Reading an antibody interface on the toxin HicA

The surface covered here on HicA, a toxin from Coriobacteriia, runs from the end of a helix across neighboring strands and the turn between them. It offers an acidic side chain, exposed backbone groups and several aromatic rings to the binder, an antibody Fv. All structures and binding effects below, however plausible, are computed predictions rather than measurements.

Target: MVKRREVIDCLRRAGLHPTGGTNHEHWTDGTHFTQVPRHREISNQLFARIKRQAGITDETRDDEHVLHG

Starting design: VH: EVQLQQSGGELAKPGASVKMSCKSSGYDFTRYALHWAKQAAGAGLEWIGYIKPFTGRPAYNAAFKGKATLAADKSSSTAYMAAAALTSEDSAVYYCARADIFTHRYWGQGTTLTVSS VL: DVLMTQAPLTLPVSLGDQASISCRSSQAFVNPFGEQILEWYLQKPGQSPALLIYKASNRASGVPDRFSGSGSGTDFTLKISRVEAEDLGVYYCFQALGDSPTFGGGTKLEIK

Computed backbone of the complex, before any changes:
């Protein structure tokens, strides 16, 4: 499980922005589209699906994991 | 009003390089991918790739990997496409276009590249 | 990679005819919201492509209602109910979803 905030931060760093939605929040960069449940925790399987839909590749994921603040 | 204004036409010799620009206005440049397309004379449109201005990360059509390089400058809201080792097959009109989630995909006016031997 | 196939390649018409152009893709491209991210463009000589249809069936702003788009999955159609002289040019479908955006090969709409 991962925190919803972590999923949101991942999408924002990848250049997506929210565009609404009621049950699930919609995210896009105009070419990629994904949705995030409003639950506080997201399964690892769902997070992987969200990343694929958002166009986040293994290379992009690796860059993200390197960025510690 | 959303506008994409492309740089002027280019005349190049074989083996040279070119860098053309696409300046955006009327929207948040960092929110949307900016696509590039090629159209040779008498031919159809080919997708080259896109640049994501927020991250600076491009994606390419495999046919254009190694030929085209896409970049973005957030401070000037300008995207760039460079091409090297030019041949006559690179002669075309090159368009930039903004991705959209609703009703519009905005296109630049095109930049004509002529590669003559 | 996605392959987009348009038919016909050339469509001769008389003014006032109905025209129908097909676009087929090698795989479906539905976003997570159930939307078909398929666009139709008209390109007139010397001009940039102009958007006609987005999300398979929605007319872009200012596009006459004689244009209609339909289809889902892998089969899409653009129809023009009564062709006018200003409709002549090359029509492209475009799959705009994800990392493999792809144009169809084009359909030239011309006078018989």

Numbering is sequential along each chain. Antibody residues are marked heavy or light, and unmarked residues belong to the target.

1. The first step combined heavy R31D + heavy R57S + heavy D100T + heavy H104F. Heavy R31, in CDR-H1, lay against H17 and hydrogen-bonded to it through the backbone, while heavy R57, in CDR-H2, formed a salt bridge with D63. In CDR-H3, heavy D100 grazed G30 and heavy H104 had no lasting contact. Predicted affinity was far lower than for the start. No reliable pose emerged, so the lost salt bridge is only one possible cause.

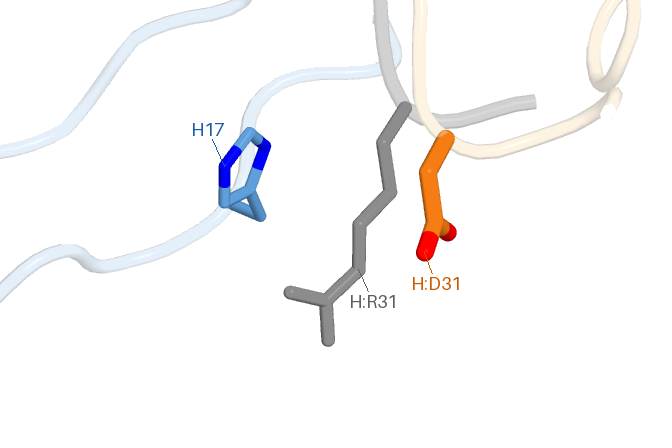
Heavy R31D near H17, with the variant laid onto the earlier pose, the old side chain gray, the new one orange and target residues blue. Here and below, any dashes link polar atoms that lie close in one sampled model; the description keeps to bonds found in a majority of the models.

2. Next came heavy Y50F + light N31D. Heavy Y50, in CDR-H2, rested on T31 and H32 and hydrogen-bonded to H32, and light N31, in CDR-L1, touched F33. The modelled interaction got weaker. Phenylalanine, lacking the hydroxyl, kept only T31, and the aspartate lost its hold on F33. Either the missing hydrogen bond or a charge beside an aromatic ring could explain this.

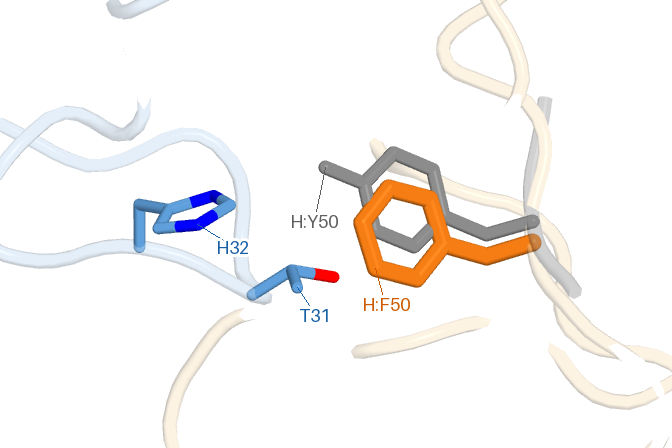
Heavy Y50F beside T31 and H32.

3. Still from the start, this step made heavy Y50T + heavy D100T + light G98H + light D99A. Besides heavy Y50 at T31 and H32 and heavy D100 near G30, it altered CDR-L3, where light G98 bonded backbone to backbone with T31 and light D99 hydrogen-bonded to H32. The calculation strongly disfavored it and could not place the binder with confidence. Two hydrogen-bond partners of H32 had changed together, which may have left the turn poorly held.

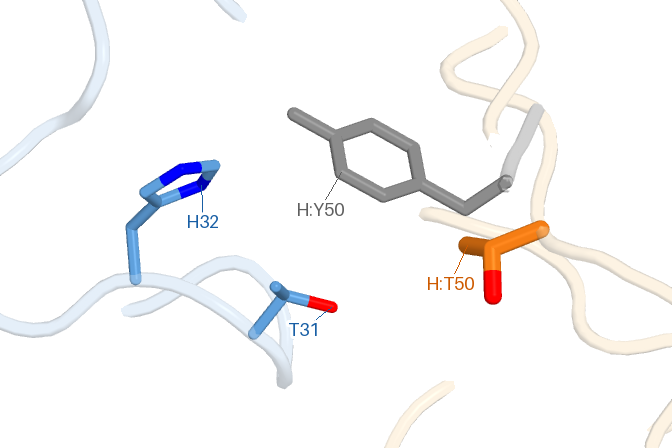
Heavy Y50T with T31 and H32.

4. CDR-H2 received heavy F54W + heavy T55A + heavy R57F. Heavy F54 had covered R13 and G15, heavy T55 had touched A14, and heavy R57 had paired with D63. The modelled interaction became much weaker, with no dependable pose. Phenylalanine cannot form a salt bridge, and tryptophan may have crowded the helix end.

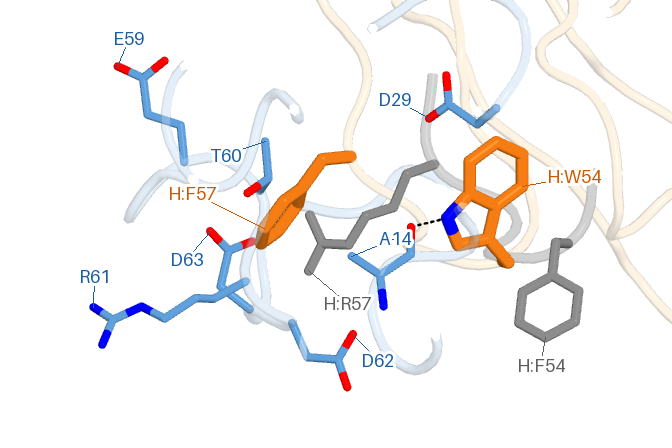
Heavy F54W and heavy R57F with A14, D29 and E59 through D63.

5. In heavy T30S + light P32V, the threonine had only brushed G15, whereas the proline lay against F33, T34 and Q53. Predicted affinity fell. Valine kept those neighbors and serine made no steady contact. Elsewhere, hydrogen bonds from heavy R31 to H17, heavy Y50 to H32 and heavy K52 to A14 disappeared, though heavy K52 gained one to H32. The binder may have shifted slightly.

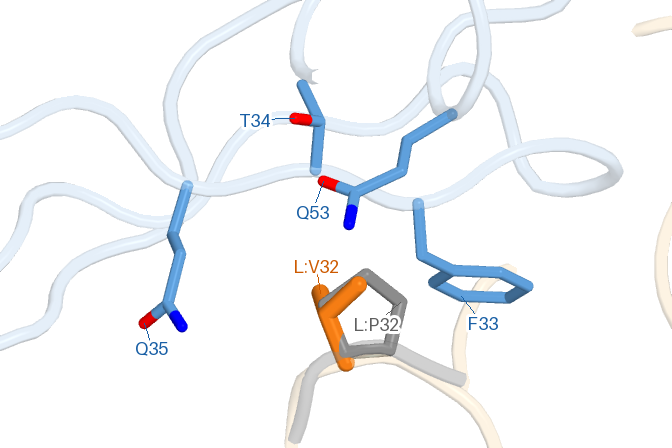
Light P32V among F33, T34, Q35 and Q53.

6. Heavy K52Y + heavy A99V + light G98S addressed the turn. Heavy K52, in CDR-H2, made a salt bridge with D29 and a hydrogen bond to the A14 backbone. Heavy A99, in CDR-H3, sat against G30, and light G98 bonded to the T31 backbone. This set was heavily disfavored by the calculation, and its pose was uncertain. Losing the positive charge facing D29 is a plausible contributor.

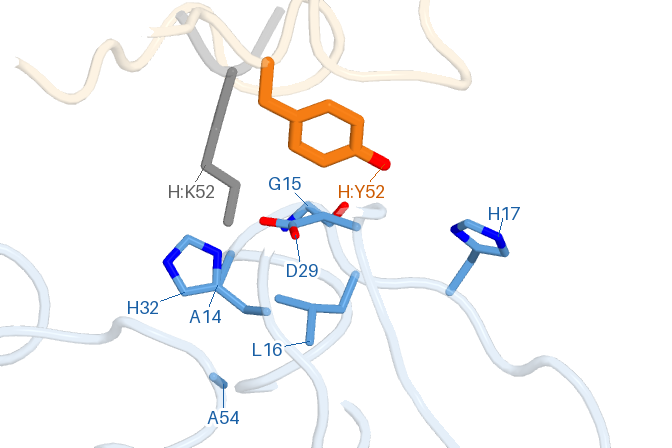
Heavy K52Y near A14, H17, D29 and H32, with the variant laid onto the earlier pose.

7. The replacements were heavy R31D + heavy I101E + light N31S. Heavy R31 had contacted H17, and light N31 had contacted F33. Heavy I101, in CDR-H3, spanned T19, T28, G30 and F33. The modelled interaction was weaker than at the start. All three new residues only skimmed the target. Glutamate probably suits this patch poorly, since threonine methyl groups and a phenyl ring do little to offset its charge.

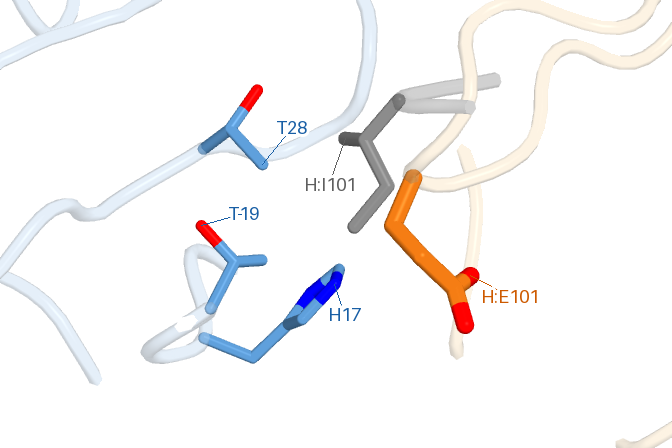
Heavy I101E near H17, T19 and T28, with the old binder laid onto the new pose.

8. Heavy R57Y + light P32V + light D99R replaced the partner of D63, the proline against F33, T34 and Q53, and a hydrogen-bond partner of H32. Predicted affinity dropped sharply, and the starting design remained the best so far. With no trustworthy pose, one can only suspect the lost salt bridge or the charge reversal beside H32.

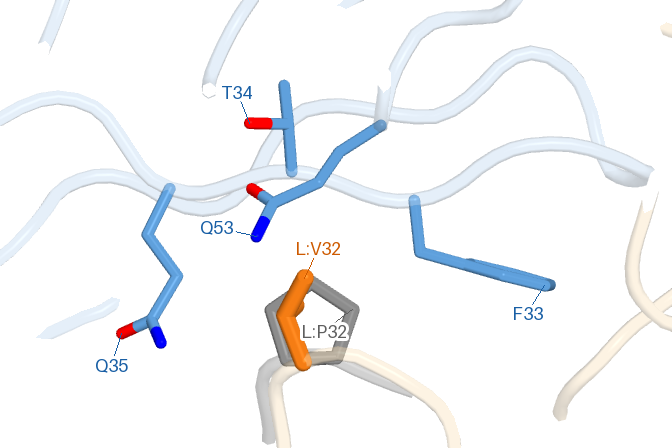
Light P32V with F33, T34, Q35 and Q53.

9. This step made heavy K52R + heavy D100S + light I37M. The lysine had bridged D29 and the A14 backbone, the aspartate had grazed G30, and the isoleucine, in CDR-L1, had touched F33. The modelled interaction got stronger, and this became the best design so far. Arginine kept the lysine's salt bridge and hydrogen bond and added bonds to H32 and the A54 backbone, while serine and methionine had the same neighbors as their predecessors. Arginine's broad guanidinium group can donate several hydrogen bonds at once, a likely explanation, although it was not tested alone.

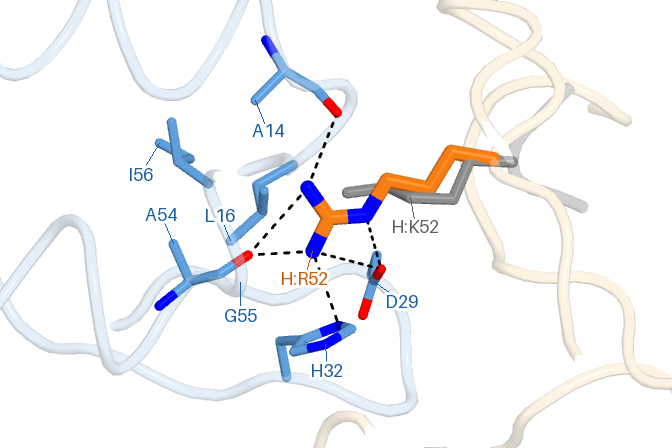
Heavy K52R among A14, D29, H32, A54 and G55.

10. Onto that design went heavy T30K + heavy I101R. Heavy T30 lay just within reach of G15, and heavy I101 now rested on T28, G30 and F33. The calculation disfavored the pair. Lysine remained peripheral, while arginine hydrogen-bonded to T19 and lay along T19, T28 and F33. One new bond may not have repaid the cost of partly burying a charge.

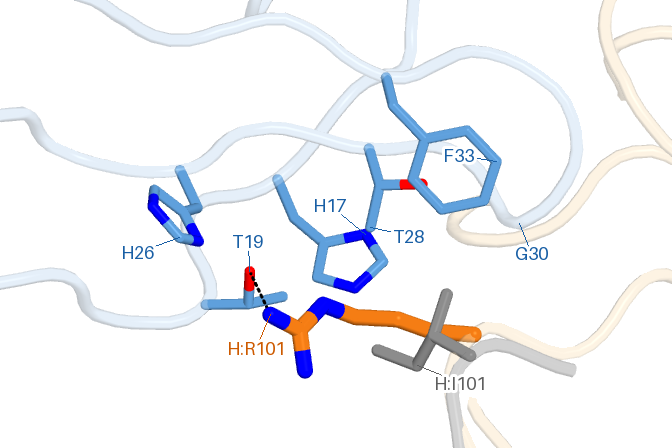
Heavy I101R beside T19, T28, G30 and F33.

11. Again from the step 9 design came heavy R31S + heavy Y32F + heavy A33P + heavy A99R. Heavy R31 and heavy Y32 contacted H17, heavy A33 bonded backbone to backbone with D29, and heavy A99 touched G30. Predicted affinity was higher, and all four were carried forward. Serine kept the backbone bond to H17, phenylalanine stayed against H17, and proline traded its predecessor's hydrogen bond for close contact with D29. Heavy R99 bonded to the G30 backbone and lay against T31. Heavy R52 also reached the G55 backbone, though heavy H35 lost its bond to T31. The new arginine bonds and a stiffer CDR-H1 may each have helped.

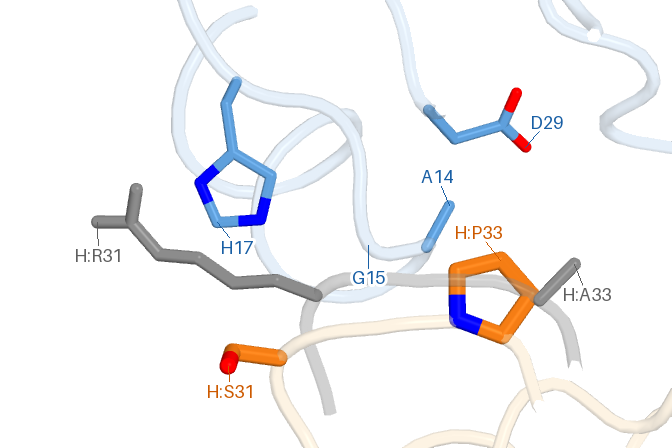
Heavy R31S and heavy A33P near A14, G15, H17 and D29, with the old binder laid onto the new pose.

12. Heavy F54G + heavy F102S replaced two rings, the first against R13 and the second, in CDR-H3, without a steady target contact. The calculation favored this over the step 11 design, making it the best design so far. Glycine scarcely reached R13 and serine stayed clear of the target, but heavy T55 now settled against R13 and A14. Less bulk or a more flexible backbone may have let CDR-H2 fit the helix end, though the contacts cannot separate the two replacements.

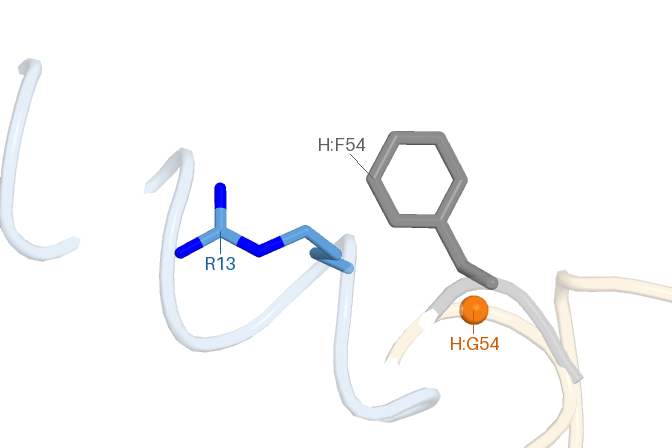
Heavy F54G beside R13.

13. That design then received heavy T30Y + heavy R52M + heavy G54K + light D99S. Heavy T30 and heavy G54 skirted the helix end around R13. Heavy R52 linked D29, H32 and the backbones of A14, A54 and G55, and light D99 bonded to H32. The modelled interaction got far weaker. Methionine merely touched H32, serine lost the bond to it, and tyrosine found no partner. Lysine bonded to the R12 backbone, but heavy R57 lost a salt bridge it had by then formed with E59. Dismantling the heavy R52 network was probably a major cost.

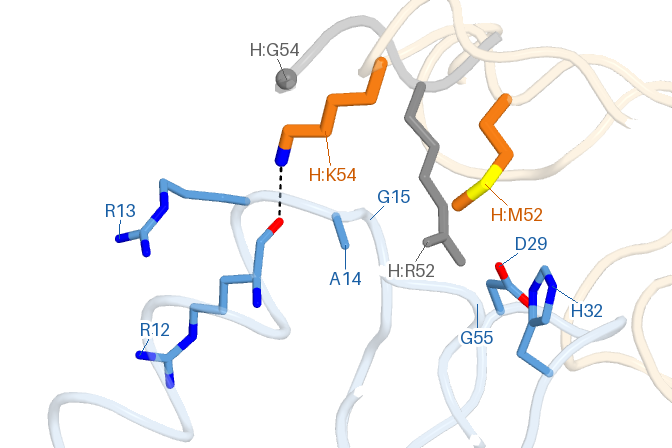
Heavy R52M and heavy G54K with R12, R13, A14, D29, H32 and G55.

14. The step 12 design was also given heavy T30G + heavy R99F + light F33Y + light G98Y. Heavy T30 bordered R12, R13 and G15, and heavy R99 held G30 and T31. Light F33, in CDR-L1, lay against H26, F33 and Q35, and the light G98 backbone bonded to T31 and H32. Predicted affinity was much lower. Light Y33 gained bonds to the W27 and T34 backbones, but heavy G30 made no lasting contact, and heavy F99 and light Y98 only brushed the turn. The hydrogen bonds lost there probably outweighed the gain.

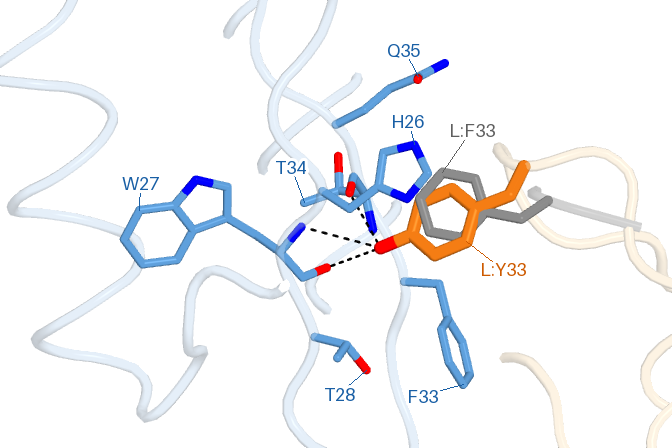
Light F33Y with H26, W27, F33, T34 and Q35.

15. In heavy T55I + heavy I101D + light N31D, the threonine had rested on R13 and A14, the isoleucine on H17, T19 and T28, and the asparagine on F33. The calculation strongly disfavored this against the step 12 design. Heavy I55 and light D31 kept their neighbors, while heavy D101 lost H17, and both heavy Y50 and light G98 lost bonds to H32. Two carboxylates against largely uncharged surface were the likely burden.

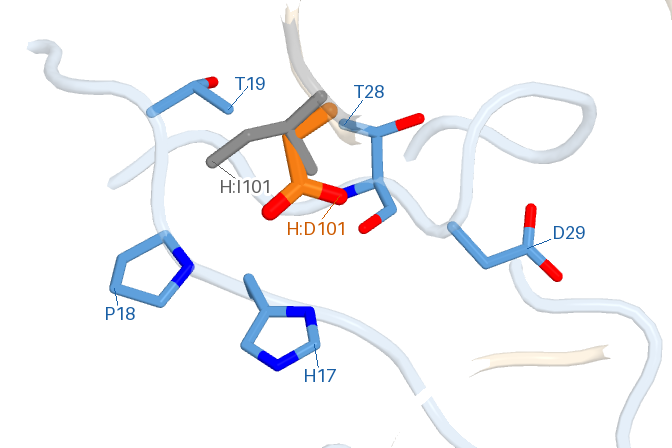
Heavy I101D near H17, T19 and T28.

The best design overall was that of step 12, which included the replacements from steps 9 and 11. It had a confidently modelled interface and a far higher predicted affinity than the start.

Final design: VH: EVQLQQSGGELAKPGASVKMSCKSSGYDFTSFPLHWAKQAAGAGLEWIGYIRPGTGRPAYNAAFKGKATLAADKSSSTAYMAAAALTSEDSAVYYCARRSISTHRYWGQGTTLTVSS VL: DVLMTQAPLTLPVSLGDQASISCRSSQAFVNPFGEQMLEWYLQKPGQSPALLIYKASNRASGVPDRFSGSGSGTDFTLKISRVEAEDLGVYYCFQALGDSPTFGGGTKLEIK

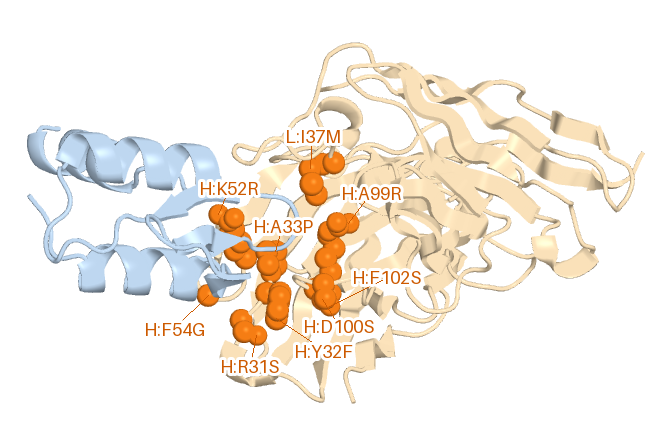
The final complex, with the target pale blue, the binder pale orange and side chains that differ from the start as orange spheres.

On this target, the predictions favor a binder that surrounds the turn from D29 to H32 with hydrogen bonds. Arginine at heavy 52 pairs with D29 and reaches nearby backbone, arginine at heavy 99 holds G30, and heavy Y50, light G98 and light D99 engage H32. Around this center, they favor arginine at heavy 57 facing the acidic stretch near E59, glycine at heavy 54 beside the helix end, and isoleucine at heavy 101 on the strands. H17 is met by heavy S31 and heavy F32, and F33 by uncharged residues at light 31, 32, 33, 37 and 97.

The predictions argue against a charge at heavy 101, an acid at light 31, larger residues at light 98, and removing the arginines or the partners of H32. Every step changed several residues, so these preferences remain inferences from combinations.